# Editing a nanobody against a Mob1/phocein family protein

The surface this nanobody covers combines a helical stretch, where acidic and nonpolar side chains mingle, with neighbouring loops. It belongs to a Mob1/phocein family protein from Strongyloidea, possibly just one domain of it.

Target: MYGVIAEVCTKQSCPTMSGGSKYEYLWQDGAEYKKPTRVAAPDYMMLLMDWIEVRINDENIFPTSTNVPFPKDFRQICKKILTRLFRVFVHVYIHHFDRLVDIGAVCFVP

Starting nanobody: QVQLQESGGGLVQAGGSLRLSCAASGNKRRNRTMGWYRQAPGKEREFVAAILVSGSTNYADSVKGRFTISRDNAKNTVYLQMNSLKPEDTAVYYCASLQGRYWGQGTQVTVSS

The two are predicted to dock like this:
Amino acid sequence: MYGVIAEVCTKQSCPTMSGGSKYEYLWQDGAEYKKPTRVAAPDYMMLLMDWIEVRINDENIFPTSTNVPFPKDFRQICKKILTRLFRVFVHVYIHHFDRLVDIGAVCFVP
Amino acid sequence: QVQLQESGGGLVQAGGSLRLSCAASGNKRRNRTMGWYRQAPGKEREFVAAILVSGSTNYADSVKGRFTISRDNAKNTVYLQMNSLKPEDTAVYYCASLQGRYWGQGTQVTVSS
């Protein structure tokens, strides 16, 4: 899905990460983007995928061994991941609906 | 895994220029977002510059206007052009990927007054 949306979700078509006319989502990661920063939607999605990969591969967050406990804030970390993924879904659904129909990800409902 | 190799460091006078290079190997698809960080003796690592797959860039305020990050995808290489260097730019410079999860060994940059 991400790669297929990348054909229509470009820096030119989506210069901000938005959810309709009312919401703009800023990127912040505490590393390369310490302050909330406006980025184009495709940049937001790539930054998010890297950010998730770092966390999924962190054994102190997602243990692969029974002797490493989940962190105290595990639920909040998961909530942040899901919230950011939801922003991507909202953007794609609102701004790239025609593409979702073309690839069969959304069917017509009367 | 990504392996990162920095080069181009050295001694330069204040006001001078250096160009750092970072060659990436091991997994071509892993060179999406790349960045430069630096660490002076006794200080914490700080962000310097990042370049996204799209070519979009971000810079620390302390280097904006003086440093330029770029990439050559054919060579799997990222560059940091450092102009108008100051003694406070003296540090070990690290190429990094995945928001600092993978680092190279670093290259020393020394700016003399």

Every structure and every change in binding here is computed, not measured. Numbering is sequential along each chain, not by an antibody scheme. Edits are always in the binder, and each round modifies the baseline, the best design so far.

## Round 1: S54Q + N58L

Q: In CDR2, S54 hydrogen-bonds to target D43, while N58 bonds to the target's E32 backbone and rests against its Y33. How do these edits affect the predicted favourability of binding?

A: It drops sharply, and no reliable pose emerges. Leucine cannot make asparagine's hydrogen bond, and glutamine may be too long for serine's place.

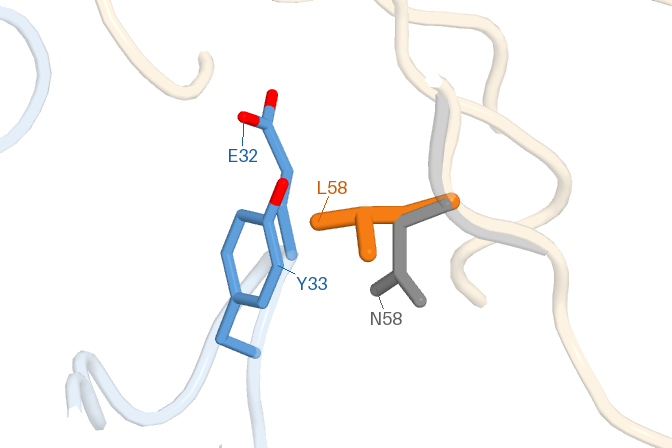
N58L, laid onto the earlier pose beside target E32 and Y33, with the old side chain gray, the new one orange and target residues blue. Each close-up shows one of several predicted models, with close polar atoms joined by dashes; a bond that most other predictions lack is treated as absent in the text.

## Round 2: S54R + L98Q

Q: S54 bonds to target D43, and L98 in CDR3 lies against target D50, E53 and V54. Good or bad for predicted binding?

A: Bad. The binder shifts: R54 bonds to the target's P15 backbone, and Q98 holds only target D50. Binder L52 leaves target D43 and L47, so the new bonds may not repay what is lost.

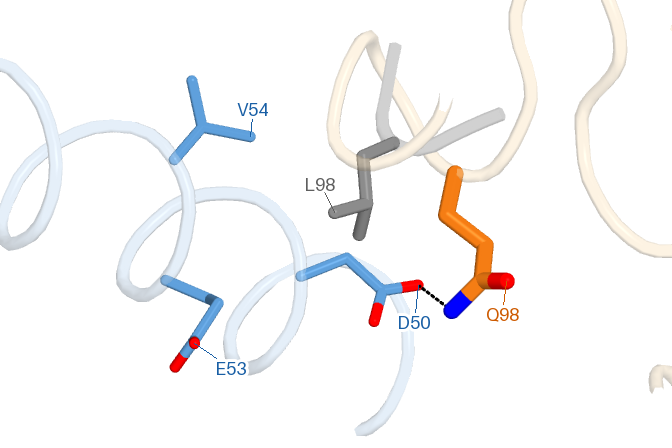
L98Q with target D50, E53 and V54.

## Round 3: L52I + S54P

Q: L52 in CDR2 sits against target D43 and L47, and S54 bonds to that same aspartate. Would dropping this pair mean missing a better predicted binder?

A: No, predicted binding declines. I52 keeps leucine's partners and adds target M46, but P54 makes no lasting contact. The missing hydroxyl is the likelier cost.

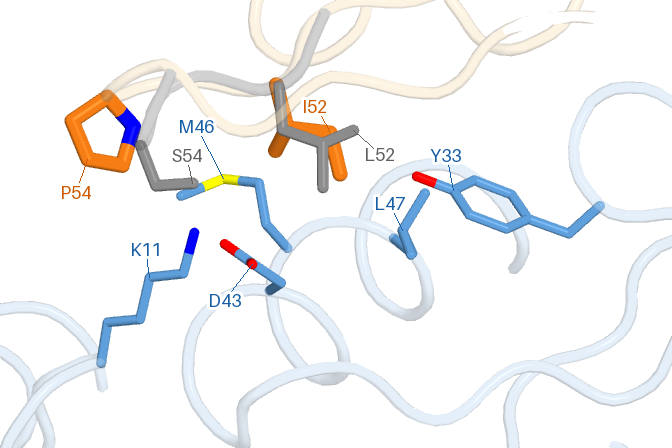
L52I + S54P with target K11, Y33, D43, M46 and L47.

## Round 4: K28T + R30L + L98G + Q99G

Q: In CDR1, K28 has no stable partner and R30 forms a salt bridge with target E53. L98 covers target D50, E53 and V54, and Q99 meets target W51. Would ordering this variant give me a better predicted binder?

A: No, a roughly equivalent one, so the baseline stays. T28 and L30 have no stable partners, and the glycines only graze the target. The pose shifts, bringing binder T33 against target E32 and Y33, but the contacts don't explain why the losses cost so little.

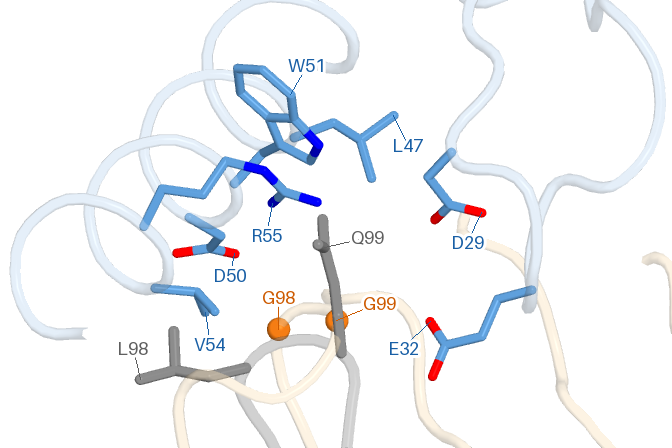
L98G + Q99G near target D50, W51 and V54.

## Round 5: V53G + S54L + L98I + R101N

Q: V53 brushes target M46, S54 bonds to target D43, and L98 and R101 both touch target V54. What happens to the predicted favourability of binding?

A: It falls steeply, with no trustworthy pose. Losing serine's hydrogen bond may contribute, but the edits cannot be separated.

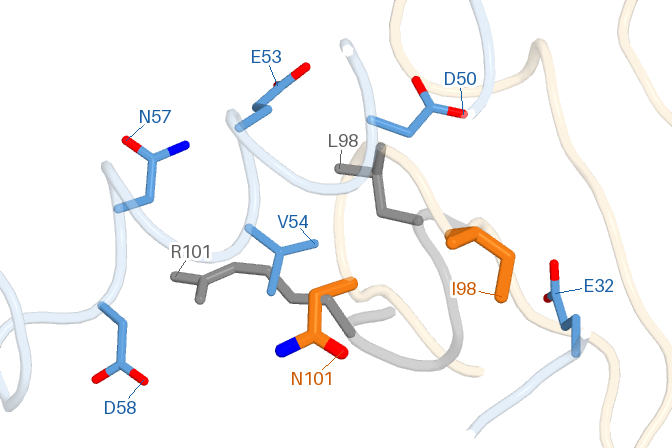
L98I + R101N, laid onto the earlier pose near target D50, E53 and V54.

## Round 6: G35D + S54Y

Q: G35 in CDR1 just reaches target E32, and S54 bonds to target D43. Good or bad for modelled binding?

A: Very bad, and the pose is uncertain. Aspartate would put a negative charge near the target's glutamate, and tyrosine may crowd serine's site.

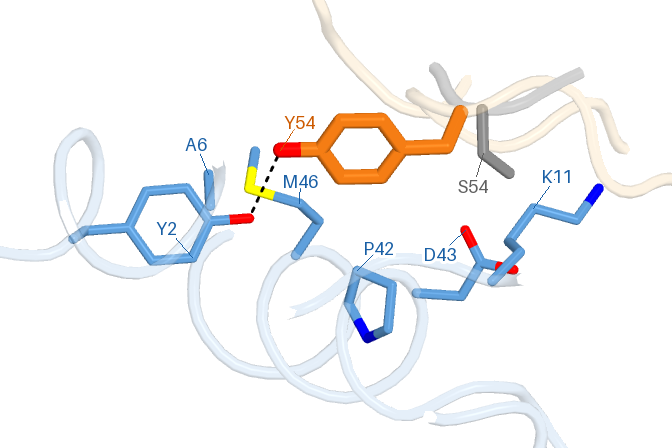
S54Y near target K11, D43 and M46.

## Round 7: L98K

Q: L98 rests on target D50, E53 and V54. If I drop this edit, do I miss a better predicted binder?

A: No, it is predicted to bind worse. K98 forms a salt bridge with target E53, but binder R32 loses its own. The pose shifts, and framework residues Y37 and F47 stop packing against target E32. The new charge pair seems to come at the expense of the wider fit.

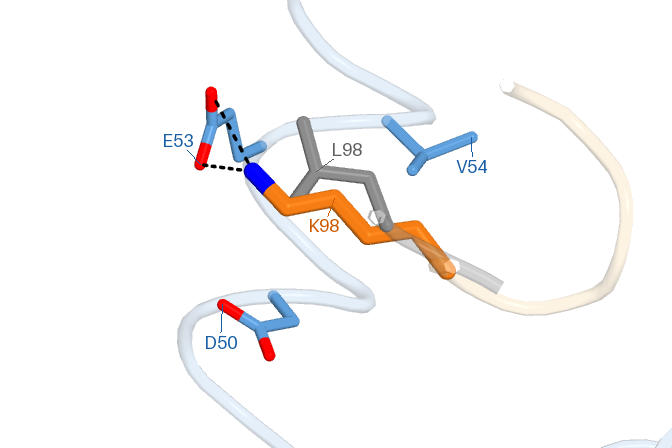
L98K with target D50, E53 and V54.

## Round 8: L52D + N58M + Q99D + R101H

Q: These positions touch the target at D43 and L47 (L52), E32 and Y33 (N58), W51 (Q99) and V54 (R101). Is this a better predicted binder to order?

A: No, a far worse one, without a dependable pose. Two new aspartates facing an acidic surface plausibly cause repulsion, especially D52 beside target D43.

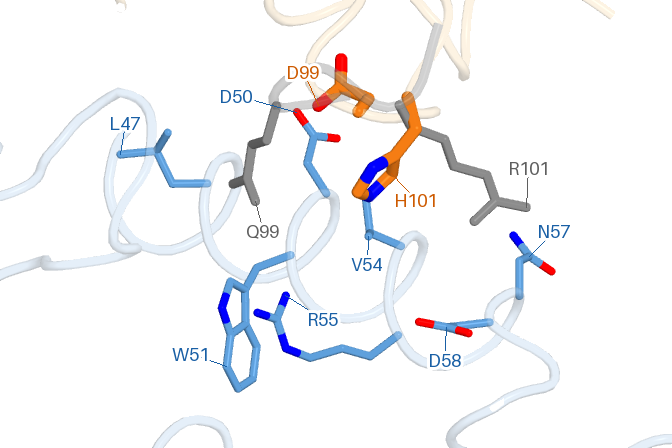
Q99D + R101H, laid onto the earlier pose near target D50, W51 and V54.

## Round 9: R30Y + T33K + L52T + S56K

Q: R30 pairs with target E53, T33 bonds to target D50, L52 contacts target D43 and L47, and S56 bonds to target K11 and D43. How does the computed favourability of binding respond?

A: It plunges, and no convincing pose is found. Lysine at 56 could repel target K11, while threonine at 52 offers less nonpolar surface.

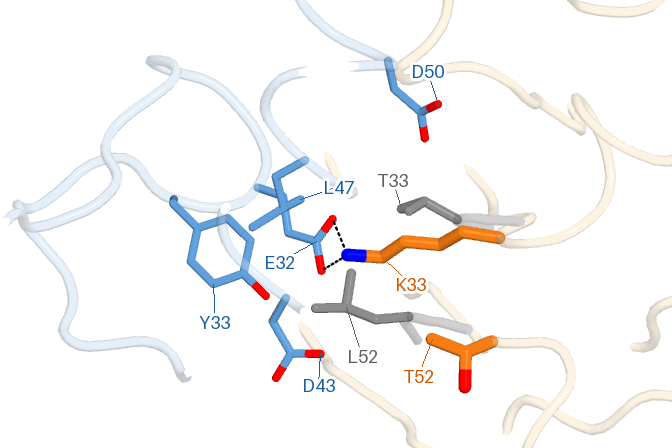
T33K + L52T near target D43, L47 and D50.

## Round 10: A50V + L98Y

Q: A50 in CDR2 touches target E32, and L98 lies on target D50, E53 and V54. Good or bad for predicted binding?

A: Good, and this becomes the baseline. V50 additionally reaches target Y33, while Y98 keeps leucine's partners and hydrogen-bonds to target E53. Fuller packing probably outweighs the loss of binder S56's hydrogen bonds and R32's bridge to that glutamate, though neither edit can claim sole credit.

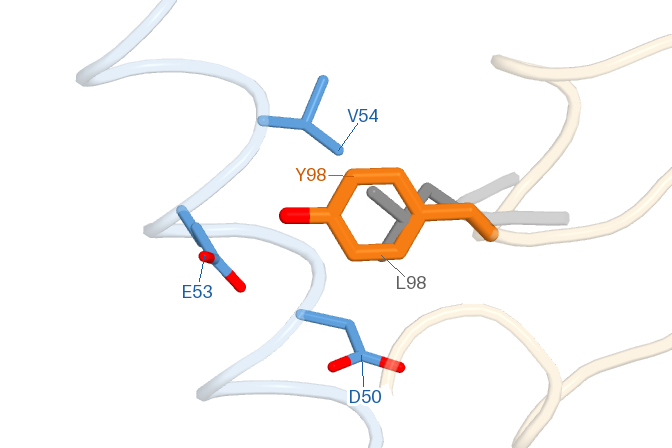
L98Y with target D50, E53 and V54.

## Round 11: T33I

Q: In this baseline, T33 only skims target M46, L47 and D50. Would dropping the edit mean missing a better predicted binder?

A: Yes, keep it: predicted binding improves, and it joins the baseline. I33 nestles against all three, probably because its larger, nonpolar side chain suits the methionine and leucine. Binder V53 also settles onto target M46, and Q99 gains a hydrogen bond to target R55.

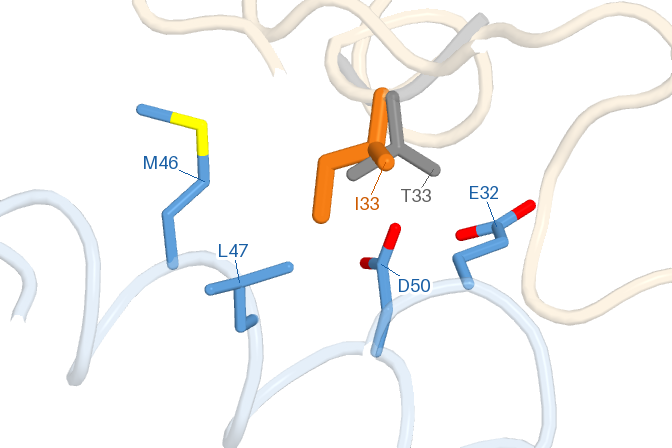
T33I with target E32, M46, L47 and D50.

## Round 12: R29D + R30E + V53L + R101K

Q: R29 forms salt bridges with target D50 and E53, and R30 grazes the latter. V53 rests on target M46, and R101 on target V54. Would ordering this give me a better predicted binder?

A: Yes, and all four edits carry forward. K101 bridges to target E53, L53 stays on target M46, and binder S56 regains its hydrogen bonds. Binder Y98 leaves target E53 and V54 and bonds to target W27. These gains may outweigh D29's lost bridges and E30's like charge near target E53, but no edit is isolated.

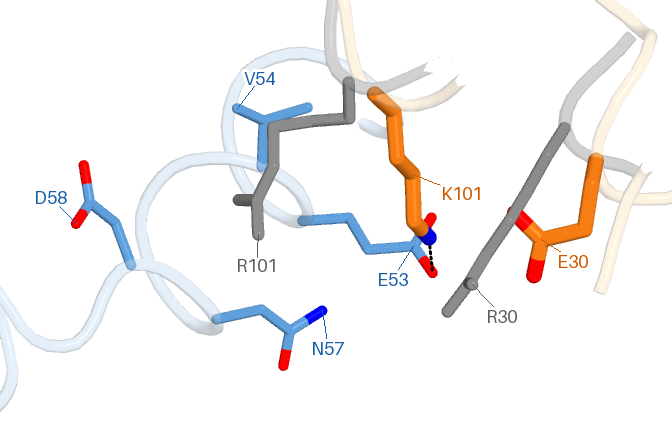
R101K + R30E near target E53, V54, N57 and D58.

## Round 13: L53Q

Q: L53 leans on target M46. How does the edit affect the predicted favourability of binding?

A: It is essentially unaffected, and leucine stays. Q53 touches the same methionine, suggesting that this contact tolerates a polar tip.

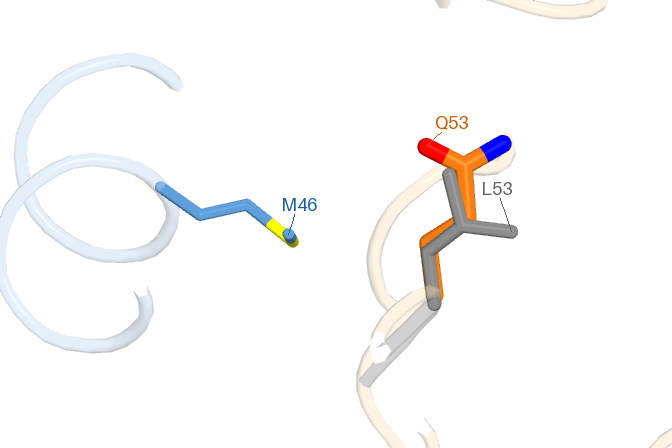
L53Q with target M46.

## Round 14: R32K + S56N + Y98R + G100S

Q: R32 lies on target M46 and pairs with target D50, while S56 bonds to target K11 and D43. Y98 bonds to target W27 and D29 and contacts target E32, L47, D50 and W51. G100 grazes target E32. Good or bad for predicted binding?

A: Very bad. R98 bridges to target D50 and E53, but K32, N56 and S100 make only glancing contact, and binder Q99 loses its bonds to target E32. The new salt bridges apparently cannot replace so much packing and hydrogen bonding.

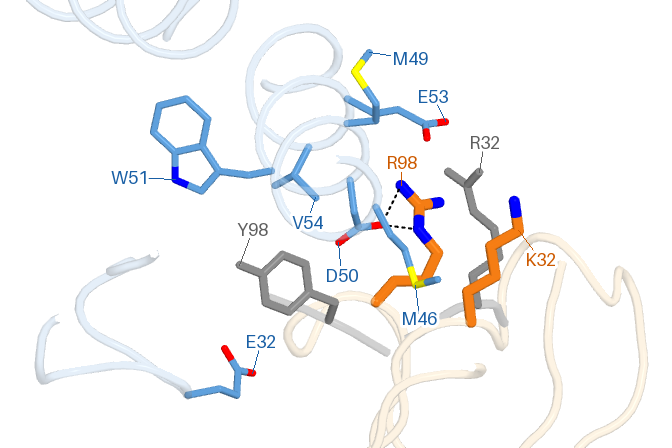
Y98R + R32K near target M46, D50, W51 and E53.

## Round 15: E30G + S54T + S56R + N58D

Q: E30 sits near target E53, S54 and S56 bond to target K11 and D43, and N58 holds target E32 and Y33. Would dropping this set cost me a better predicted binder?

A: No, predicted binding declines steeply and the pose is unresolved. Any relief from removing E30 is probably swamped by disturbing CDR2's hydrogen bonds, with R56 near target K11 and D58 near target E32.

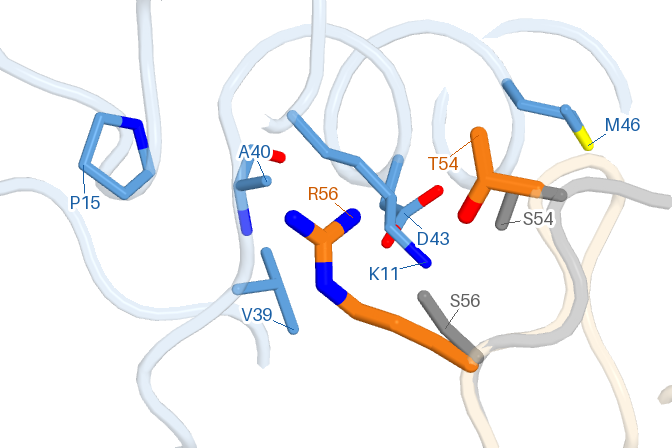
S54T + S56R, laid onto the earlier pose near target K11 and D43.

## Round 16: I33T + L53V + Y98L + K101R

Q: I33 covers target M46, L47 and D50, and L53 shares the methionine. Y98 spans the target's loop and helix, and K101 pairs with target E53. Would ordering this improve on my predicted binder?

A: No, it is predicted to be far worse, with no credible pose. All four restore starting residues, which probably sacrifices packing at 33 and 98 while CDR1 still lacks its original R29 and R30.

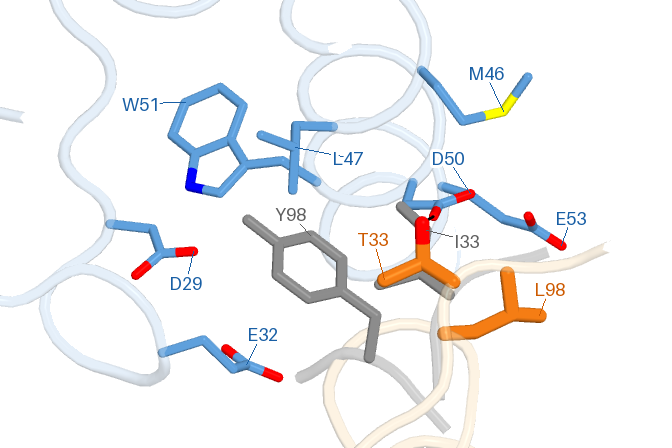
Y98L + I33T near target E32, M46, L47, D50 and W51.

## Round 17: R32S + S54F + S56A + Y98D

Q: R32 pairs with target D50, both serines bond to target K11 and D43, and Y98 fits among target D29, E32, L47, D50 and W51. What becomes of the predicted favourability of binding?

A: It goes far down, leaving no reliable pose. The edits remove a positive charge and both serine hydroxyls, and D98 would likely be repelled by its acidic neighbours.

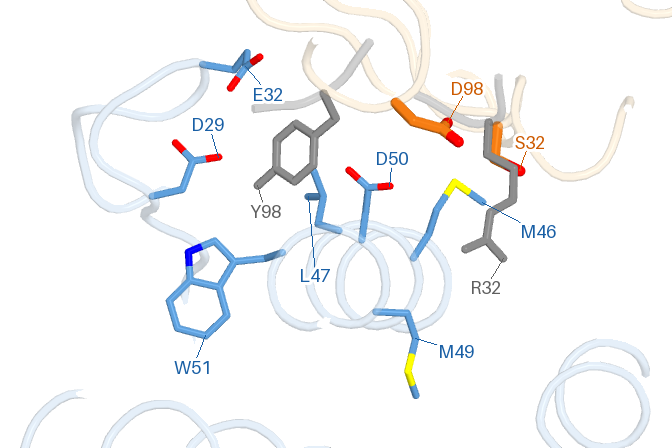
Y98D + R32S near target D29, E32, M46 and D50.

## Round 18: R32H + I33P + S54N + G55N

Q: R32 and I33 both engage target M46 and D50, S54 bonds to target K11 and D43, and G55 brushes that lysine. Good or bad for predicted binding?

A: Bad. The pose shifts: H32 keeps target M46 but only hydrogen-bonds to target D50, and P33 meets target Y33 and L47. Neither asparagine finds a lasting partner, and binder Y37 releases target E32. Losing these anchors together probably explains the decline.

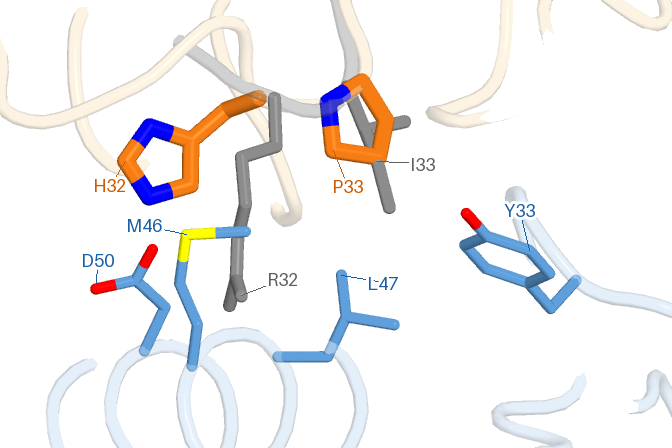
I33P + R32H with target Y33, M46, L47 and D50, the old binder laid onto the new pose.

## The final design

The best design is the round 12 baseline, carrying R29D + R30E + T33I + A50V + V53L + L98Y + R101K. It is predicted to bind far better than the start, with a confidently modelled interface.

Final nanobody: QVQLQESGGGLVQAGGSLRLSCAASGNKDENRIMGWYRQAPGKEREFVAVILLSGSTNYADSVKGRFTISRDNAKNTVYLQMNSLKPEDTAVYYCASYQGKYWGQGTQVTVSS

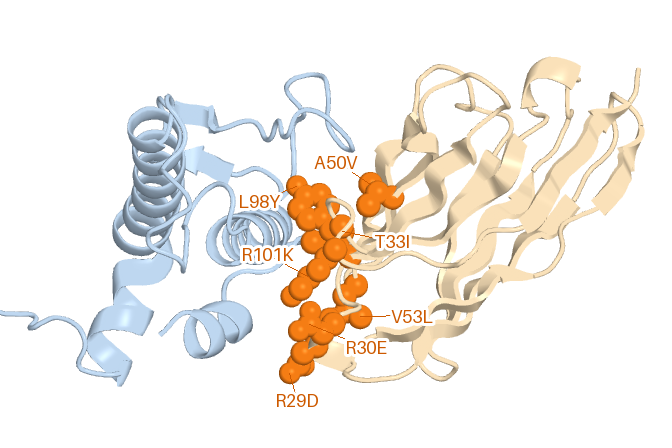
The final complex, with the target pale blue, the binder pale orange and side chains that differ from the start as orange spheres.

## What this target wants

The predictions favour nonpolar side chains at binder 33 and 52 over target M46 and L47, with isoleucine at 33 the one gain traced to a single edit. Position 53 accepts leucine or glutamine. They also favour tyrosine at 98, which combines broad packing with hydrogen bonds to target W27 and D29, alongside valine at 50.

In the final model, binder Y37, F47, V50, N58 and Q99 surround target E32. The small hydroxyl side chains of S54 and S56 hold target K11 and D43. Every variant replacing either serine is predicted to bind worse, although each carries other edits too. Binder R32, K101 and D61 form salt bridges with target D50, E53 and K35, respectively.

The predictions argue against charge at 98, acids at 35 or 52, and long positive side chains at 56, though only L98K is tested alone. Acidic as this surface is, they favour a close fit over simply adding positive charge.